Antibody mutations against a PaaX-like C-terminal domain-containing protein

The target is a PaaX-like C-terminal domain-containing protein from Nocardioidaceae, possibly just one domain of it. Its binding site is mostly helical and mixes arginines and other polar residues with hydrophobic ones.

Target sequence: MTWNQTHERYRLLNEAEAELRSGVARRLPWSPAHAEAFGTPERLAQALRHRWRIRFQAQLDPTLSQEEYEATFADLLADLAPLMGRIGTHEFREELADASA

The starting binder is an antibody Fv: VH: QVQLVQSGAEVKKPGASVKVSCKAFGYTFDSYEIHWVRQAPGQGLEWVGWIHPVLDDTNYAQKFQGRVTMTRDTSISTAYMELSRLRSDDTAVYYCAREQEVGFLDYAMDYWGQGTMVTVSS VL: DIQMTQSPSSVSASVGDRVTIACRASQSIFSILNWYQQRPGKAPQLLIYAASKLESGVPSRFSGSGSGTDFTLTINSLQPEDFATYYCQQTPLLPTTFGGGTKLEIK

In silico complex, binder last:
């Protein structure tokens, strides 16, 4: 993968996330540019889920107090769960609501 | 029906490398991460790492950093794990497993390969 | 890393008994915990996800409960095929980690 191809993938991921968060996109955005960069909608969706998983893991600091850790965990779940639902064809099970309790 | 079929048993000497394959059947290979988990004789499960299906990105357990390489060939729906500089304590059954997202951040290994025994002996 | 501690490491029981296996996480994982069954000589199989949800095809004599750091797997009315090793797993954080296992043996 070339340096330019890597930059284009990141640009498209940033744009797709922004469109999903703003409500401009209600589902996974898909265009010829996405097809060129990712090949299939499933590959784009997986790339977005990976980005959000890594963000989640980077923000949970093992030195946090238990209260801070739990609050951060809950906040990240509440932030990311709607985005995951908008792009997934997989049924998100009721445990997302339970996990936010 | 989903199935993961692994390459056969290997006997290696210390210092050698081994490359285990895991061929996927019955699902869209690119949509699911592949994990590698090993089990030494009589011992529990130990996570080795995983490979992302799209970005060719990998994450390895710290104890394997620098010795393991995970790759994939999407054209034949096959994942690979190569472990180098083998030691006798690398003797284990090595499993590949498909990761299924069953809820937000809940990633279950819903289908496993049959395992590949790697024996490292001097 | 999140450590997963299982207890007991082994248990002997008879067909028809009720068995409870414990799993403790070193930090809260909310309800994001999986259980696996591994029969001798076989690969592990997913049994329970999200602490309490049964995987398709798993008999109802299996149940899971817990949230936060403390979780249990309960097997009611043990059958011969239930004599196996059971592992819990946390997945929210990498590296994903397994408990040390609980070997369920025939008495």
């Amino acid at each position: 993968m070339t340096w330019n191809q890597t930059h284009e993938r990141y640009r498209l991921l940033n744009e797709a996330e922004a469109e999903l968060r703003s409500g401009v996109a209600r589902r996974l955005p898909w265009s010829p540019a996405h097809a060129e960069a990712f090949g299939t909608p499933e590959r784009l969706a997986q790339a977005l889920r990976h980005r959000w998983r890594i963000r989640f893991q980077a923000q949970l600091d093992p030195t946090l107090s238990q209260e801070e850790y739990e609050a951060t965990f809950a906040d990240l779940l509440a932030d990311l769960a709607p985005l995951m639902g908008r792009i997934g064809t997989h049924e998100f099970r009721e445990e997302l609501a339970d996990a936010s309790a | 029906q989903v199935q993961l079929v692994q390459s056969g048993a290997e006997v290696k000497k210390p210092g050698a490398s081994v490359k285990v394959s895991c061929k996927a059947f019955g699902y869209t290979f690119d949509s699911y991460e592949i994990h590698w988990v090993r089990q030494a004789p009589g011992q529990g499960l130990e996570w080795v790492g995983w490979i992302h299906p799209v970005l060719d990105d990998t994450n390895y357990a710290q104890k394997f950093q620098g010795r393991v390489t995970m790759t994939r060939d999407t054209s034949i729906s096959t994942a690979y794990m190569e472990l180098s500089r083998l030691r006798s304590d690398d003797t284990a059954v090595y499993y590949c497993a498909r990761e299924q997202e069953v809820g937000f951040l809940d990633y279950a290994m819903d289908y496993w390969g049959q395992g590949t025994m790697v024996t490292v002996s001097s | 890393d999140i450590q997963m501690t299982q207890s007991p490491s082994s248990v002997s029981a008879s067909v028809g008994d009720r068995v409870t296996i414990a799993c403790r996480a070193s930090q809260s994982i909310f309800s994001i915990l999986n259980w696996y069954q591994q029969r001798p000589g076989k690969a592990p199989q997913l049994l329970i996800y999200a602490a309490s949800k049964l995987e398709s095809g798993v008999p109802s004599r299996f149940s899971g409960s817990g949230s936060g750091t403390d979780f249990t797997l309960t097997i009611n009315s043990l059958q011969p095929e239930d004599f196996a090793t059971y592992y819990c797993q946390q997945t929210p954080l990498l590296p994903t980690t397994f408990g040390g296992g609980t070997k369920l043996e025939i008495k």

None of these binders has been made or tested; all structures and outcomes are computed. Numbering is sequential along each chain. Antibody residues are labelled heavy-chain or light-chain, and unlabelled residues belong to the target. Each mutant is built on, and compared with, the best design so far, called the incumbent.

1. Light-chain Ile32 to Ser is predicted to bind about as well as the starting design, which remains the incumbent. In CDR-L1, isoleucine rests against Phe73, whereas the small, polar serine finds no lasting partner. Light-chain Gln27 picks up Pro62, so the lost contact may be either minor or offset.

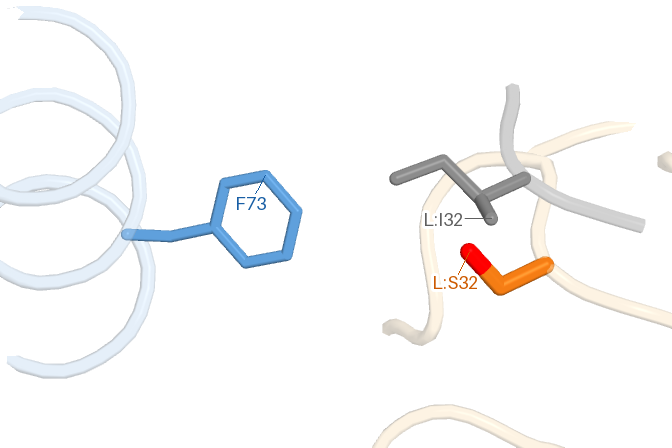
Light-chain Ile32 to Ser beside Phe73, with the old side chain gray, the new one orange and the target blue. Each close-up shows one of several predicted models, with close polar atoms joined by dashes; the discussion ignores those that don't recur across predictions.

2. Heavy-chain Leu55 to Ile leaves predicted binding essentially unchanged and is not kept. This CDR-H2 leucine touches Ala47 and His50. Isoleucine, equally hydrophobic but branched closer to the backbone, retains only His50, suggesting that the Ala47 contact matters little here.

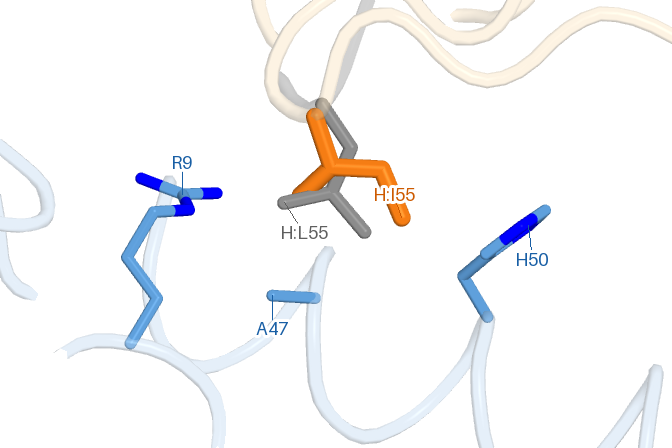
Heavy-chain Leu55 to Ile, with Arg9, Ala47 and His50.

3. With heavy-chain Asp30 to Trp, the antibody is predicted to bind worse, so aspartate stays. In CDR-H1, it lies against Arg43 and forms a salt bridge with it. Bulky, neutral tryptophan cannot pair charges, which is a plausible cause, although its own placement is too uncertain to interpret.

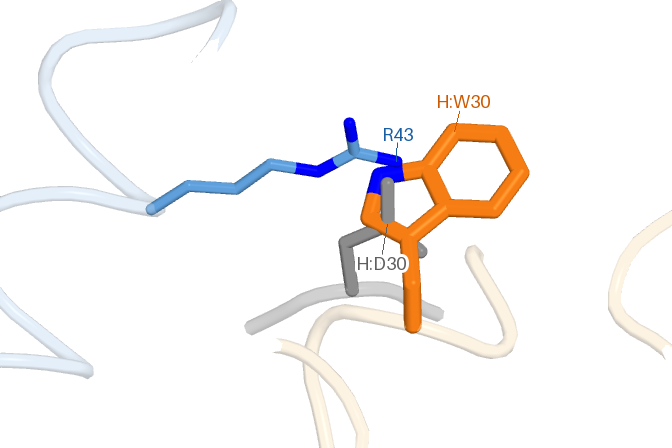
Heavy-chain Asp30 to Trp, with Arg43.

4. Heavy-chain Val54 to Leu is predicted to bind better and becomes the incumbent. This CDR-H2 position keeps its contact with Arg43 and adds a backbone hydrogen bond to Arg9. Further backbone bonds link heavy-chain Ser31 to Gln46 and light-chain Thr91 to Gln57. Leucine's side chain cannot hydrogen-bond, so its extra length probably helps by changing how the antibody settles.

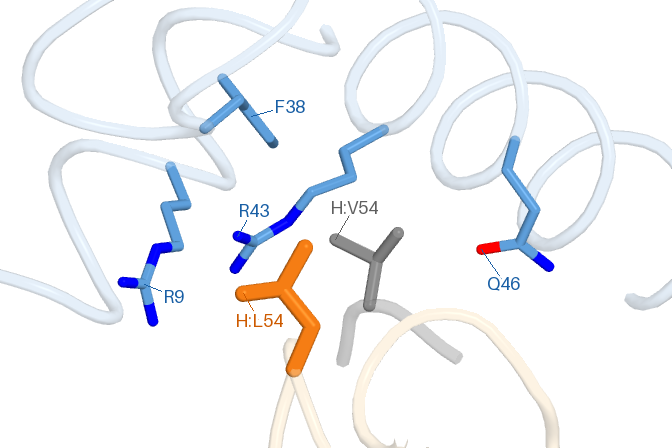
Heavy-chain Val54 to Leu among Arg9, Phe38, Arg43 and Gln46.

5. The mutant carrying heavy-chain Asp57 to Leu is predicted to bind far worse and is dropped. The CDR-H2 aspartate hydrogen-bonds to His50, which leucine's hydrocarbon side chain cannot do. Losing that polar partner may explain the result, but the mutant has no reliable modelled arrangement to confirm it.

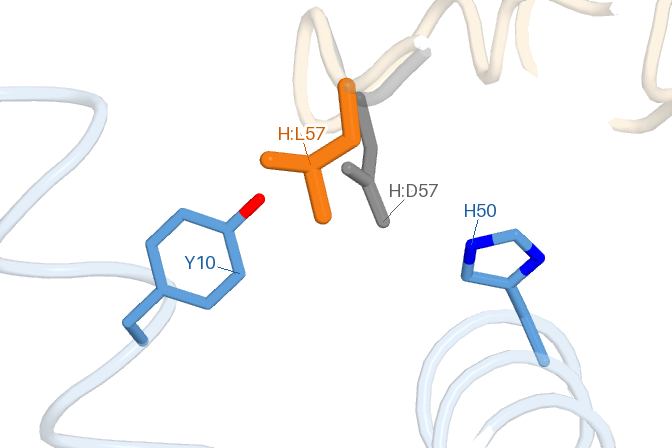
Heavy-chain Asp57 to Leu, overlaid on the earlier design's pose, with Tyr10 and His50.

6. Together, heavy-chain Glu33 to Thr and heavy-chain His52 to Asn give a mutant predicted to bind better, and both carry forward. In CDR-H1, threonine gives up glutamate's salt bridge to Arg53 and hydrogen bond to His50, and only grazes the histidine. In CDR-H2, asparagine stays against His50 and hydrogen-bonds to it, whereas its predecessor bonds to Gln46. Elsewhere, heavy-chain Ser31 bonds to Arg43, heavy-chain Phe104 meets Phe56, and light-chain Pro92 gains a backbone bond to Gln57, although heavy-chain Asp110 loses its salt bridge to Arg93. Smaller side chains may fit better around His50, but neither mutation can be credited alone.

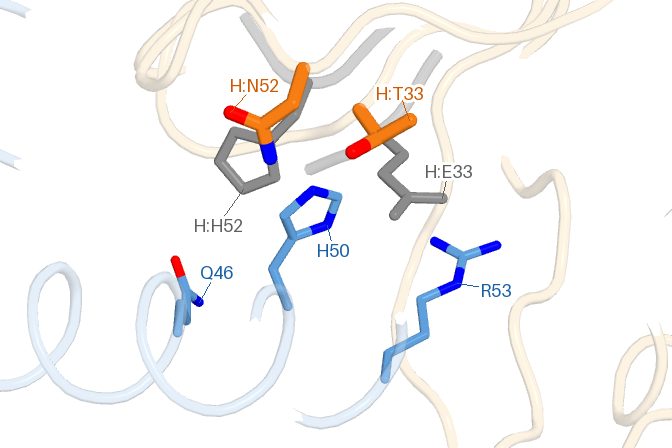
Heavy-chain Glu33 to Thr and heavy-chain His52 to Asn, with Gln46, His50 and Arg53.

7. Heavy-chain Leu105 to Lys is predicted to bind worse, and the incumbent stands. The CDR-H3 leucine contacts Gln57 and Phe73; lysine keeps only Phe73. Among other losses, the salt bridge from heavy-chain Glu101 to Arg49 disappears. A positive charge probably sits poorly on this partly hydrophobic, arginine-rich surface.

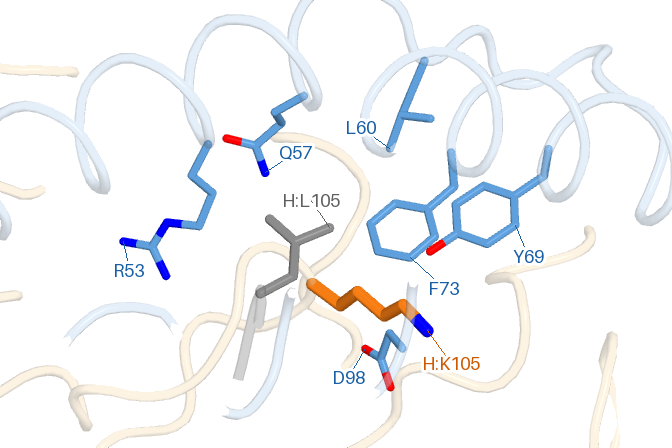
Heavy-chain Leu105 to Lys, with Arg53, Gln57, Leu60, Tyr69 and Phe73.

8. Changing heavy-chain Leu54 to Trp yields worse predicted binding, so leucine is retained. In the incumbent, leucine now nestles against Arg9 and Phe38. Tryptophan keeps both and adds Arg43 and Ala47, but neighbouring heavy-chain Leu55 loses Leu13 and its backbone bond to Tyr10. The large ring seems to gain contacts at its neighbour's expense.

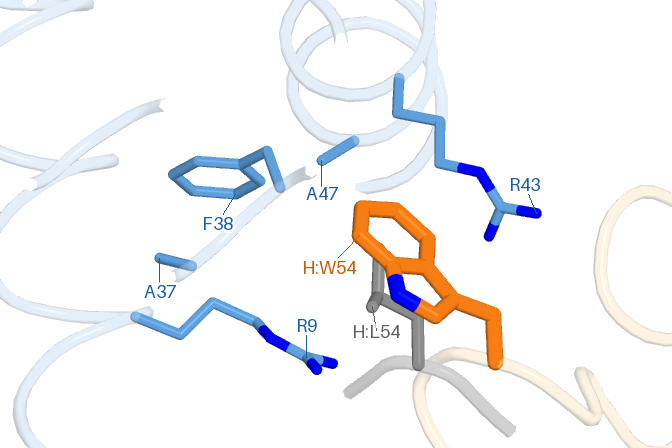
Heavy-chain Leu54 to Trp among Arg9, Phe38, Arg43 and Ala47.

9. Heavy-chain Gly103 to Ala is predicted to bind worse and is set aside. This CDR-H3 glycine only brushes Phe92 and Glu95, and alanine holds no steady contact. The antibody shifts, however, separating heavy-chain Ser31 from Arg43 and heavy-chain Leu55 from Tyr10 and Leu13. Glycine may allow a loop shape that even one added methyl group disturbs.

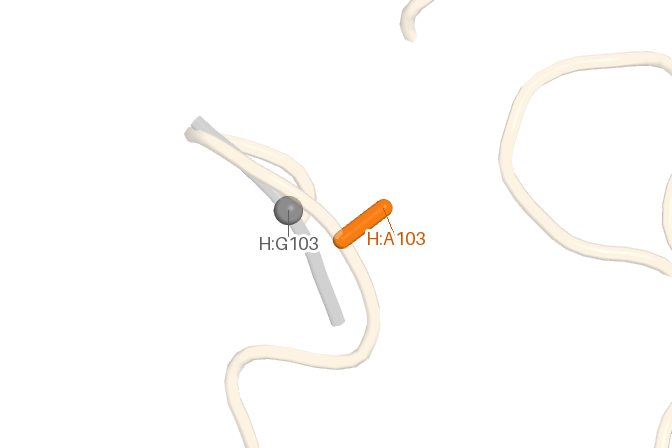
Heavy-chain Gly103 to Ala, with the earlier binder overlaid on the new pose.

10. Pairing heavy-chain Phe104 to Ile with light-chain Leu93 to Phe makes little difference to predicted binding, and neither is kept. The CDR-H3 phenylalanine lies in a largely hydrophobic patch including Phe56, Phe73, Leu77 and Leu80. Isoleucine loses Phe73 and Leu77 but reaches Trp52 and makes backbone bonds to Arg53 and Glu95. In CDR-L3, the new ring keeps leucine's contacts with Leu60 and Tyr69 and adds Pro62. Both hydrophobic swaps may be tolerated, or their effects may cancel.

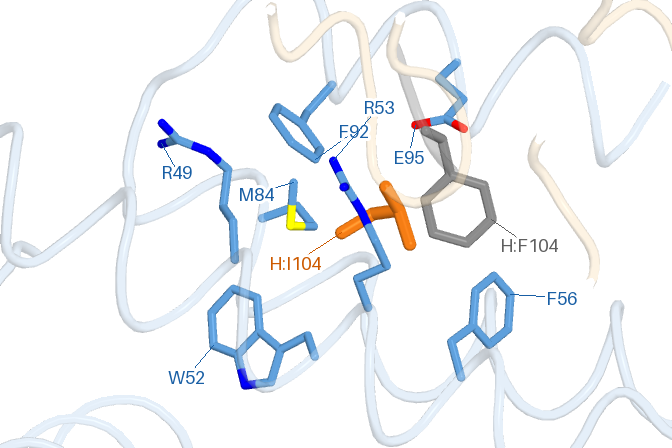
Heavy-chain Phe104 to Ile, with Trp52, Arg53, Phe56, Phe92 and Glu95.

11. For heavy-chain Asp30 to Ser, the prediction is worse binding, and the incumbent holds. Serine still hydrogen-bonds to Arg43, but the salt bridge is gone. Since small and large neutral replacements both fare worse, the negative charge appears to be what matters.

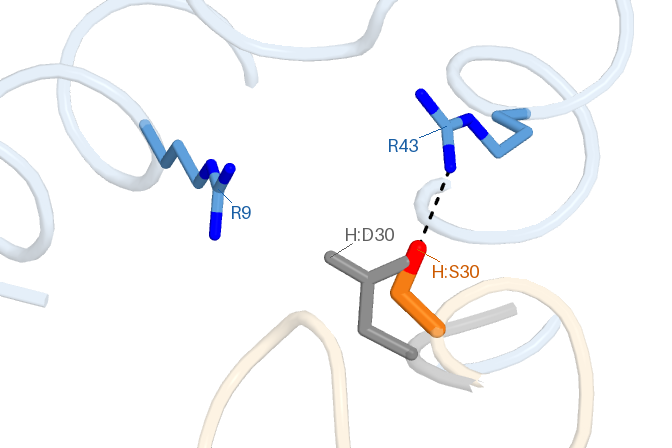
Heavy-chain Asp30 to Ser, with Arg9 and Arg43.

12. Heavy-chain Leu54 to Val, a return to the starting residue, is predicted to bind worse and is not adopted. Valine keeps the backbone bond to Arg9 but trades packing against Arg9 and Phe38 for Ala47. As with tryptophan, heavy-chain Leu55 loses its bond to Tyr10. Leucine's intermediate size apparently seats this loop best of the three.

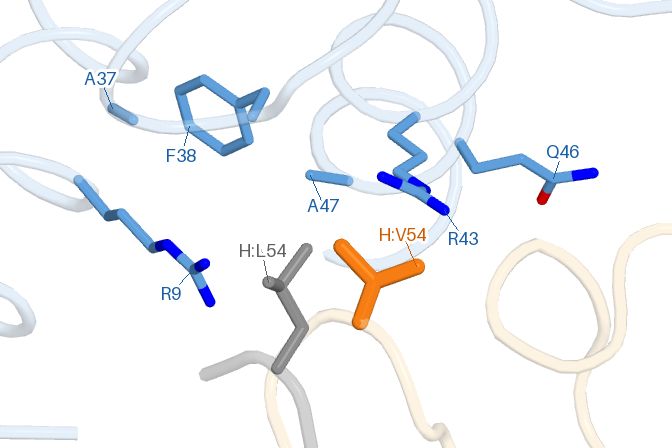
Heavy-chain Leu54 to Val among Arg9, Phe38, Arg43 and Ala47.

13. A mutant combining heavy-chain Asp57 to Gly and heavy-chain Phe104 to Tyr is predicted to bind far worse and is discarded. Glycine loses the hydrogen bond to His50, tyrosine leaves the hydrophobic patch and merely skims Arg53, and the antibody shifts. Burying tyrosine's hydroxyl may be costly, but replacing the aspartate alone is already very damaging in mutant 5, so tyrosine's share is unknown.

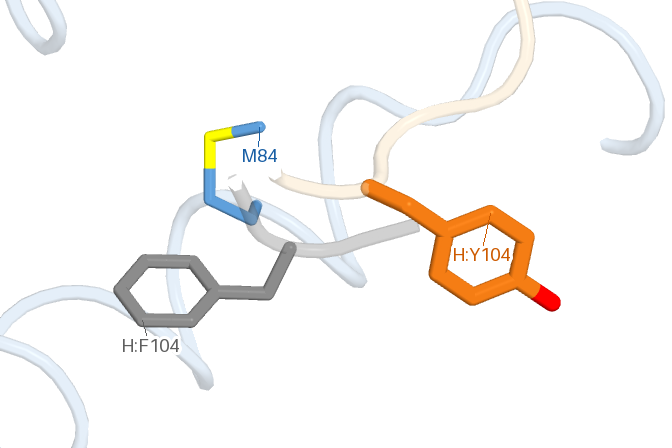
Heavy-chain Phe104 to Tyr, with Met84 and the earlier binder overlaid on the new pose.

14. Light-chain Pro92 to Leu is predicted to bind better, making it the incumbent. This CDR-L3 position keeps its backbone bond to Gln57 and now also presses against Phe56. Heavy-chain Phe104 exchanges Phe56 for Ala81, while heavy-chain Leu105 exchanges Phe73 for Leu80. Leucine's longer reach plausibly lets the two chains cover the hydrophobic surface more effectively.

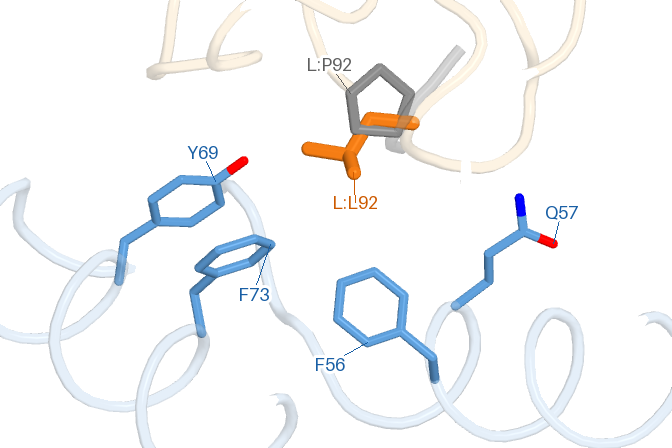
Light-chain Pro92 to Leu, with Phe56, Gln57, Tyr69 and Phe73.

15. After heavy-chain Tyr107 to Trp, predicted binding is about the same, so tyrosine stays. Either CDR-H3 ring lies against Arg53, as aromatic rings often do with arginine. The larger one adds no new partner, and heavy-chain Phe104 loses Ala81.

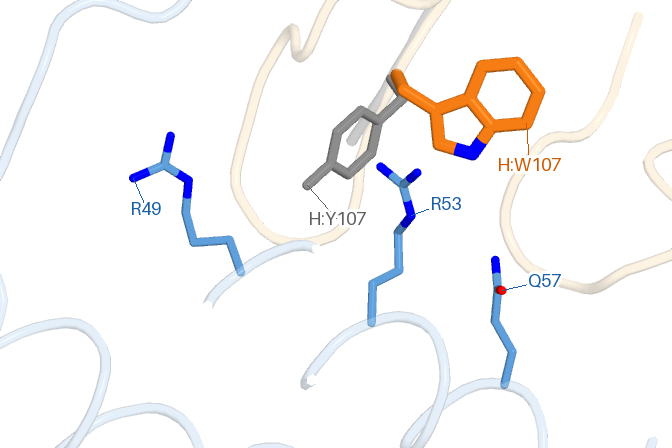
Heavy-chain Tyr107 to Trp, with Arg49, Arg53 and Gln57.

The best design overall is mutant 14: VH: QVQLVQSGAEVKKPGASVKVSCKAFGYTFDSYTIHWVRQAPGQGLEWVGWINPLLDDTNYAQKFQGRVTMTRDTSISTAYMELSRLRSDDTAVYYCAREQEVGFLDYAMDYWGQGTMVTVSS VL: DIQMTQSPSSVSASVGDRVTIACRASQSIFSILNWYQQRPGKAPQLLIYAASKLESGVPSRFSGSGSGTDFTLTINSLQPEDFATYYCQQTLLLPTTFGGGTKLEIK

It carries heavy-chain Glu33 to Thr, heavy-chain His52 to Asn, heavy-chain Val54 to Leu and light-chain Pro92 to Leu. It is predicted to bind far better than the start, and its interface is modelled with confidence.

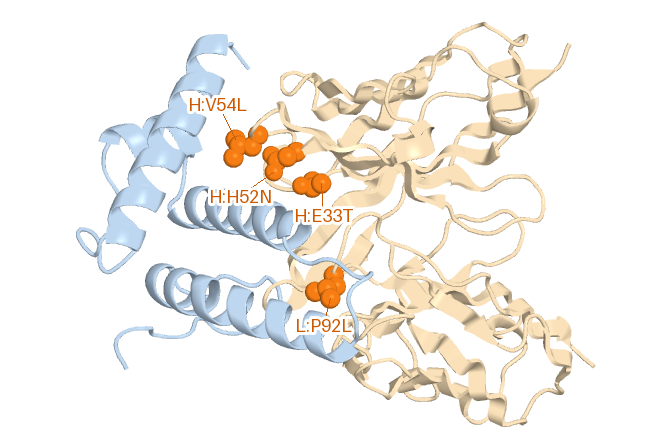
The final complex, with the target pale blue, the binder pale orange and side chains that differ from the start as orange spheres.

On the polar part of this target, the predictions favor matched partners: heavy-chain Asp30 for Arg43 and heavy-chain Asp57 for His50, with the compact pair of heavy-chain Thr33 and heavy-chain Asn52 nearby. Heavy-chain Glu99 and heavy-chain Glu101 also form salt bridges, to Arg53 and Arg49, though no mutant probes them.

For packing, they favor leucine at heavy-chain 54 against Phe38, and at heavy-chain 105 and light-chain 92 around Phe56. A hydrophobic residue at heavy-chain 104 and an aromatic one at heavy-chain 107 add to this surface, with glycine retained at heavy-chain 103. They argue against neutralizing either of the two aspartates, placing lysine at heavy-chain 105, or enlarging a side chain simply to collect more contacts.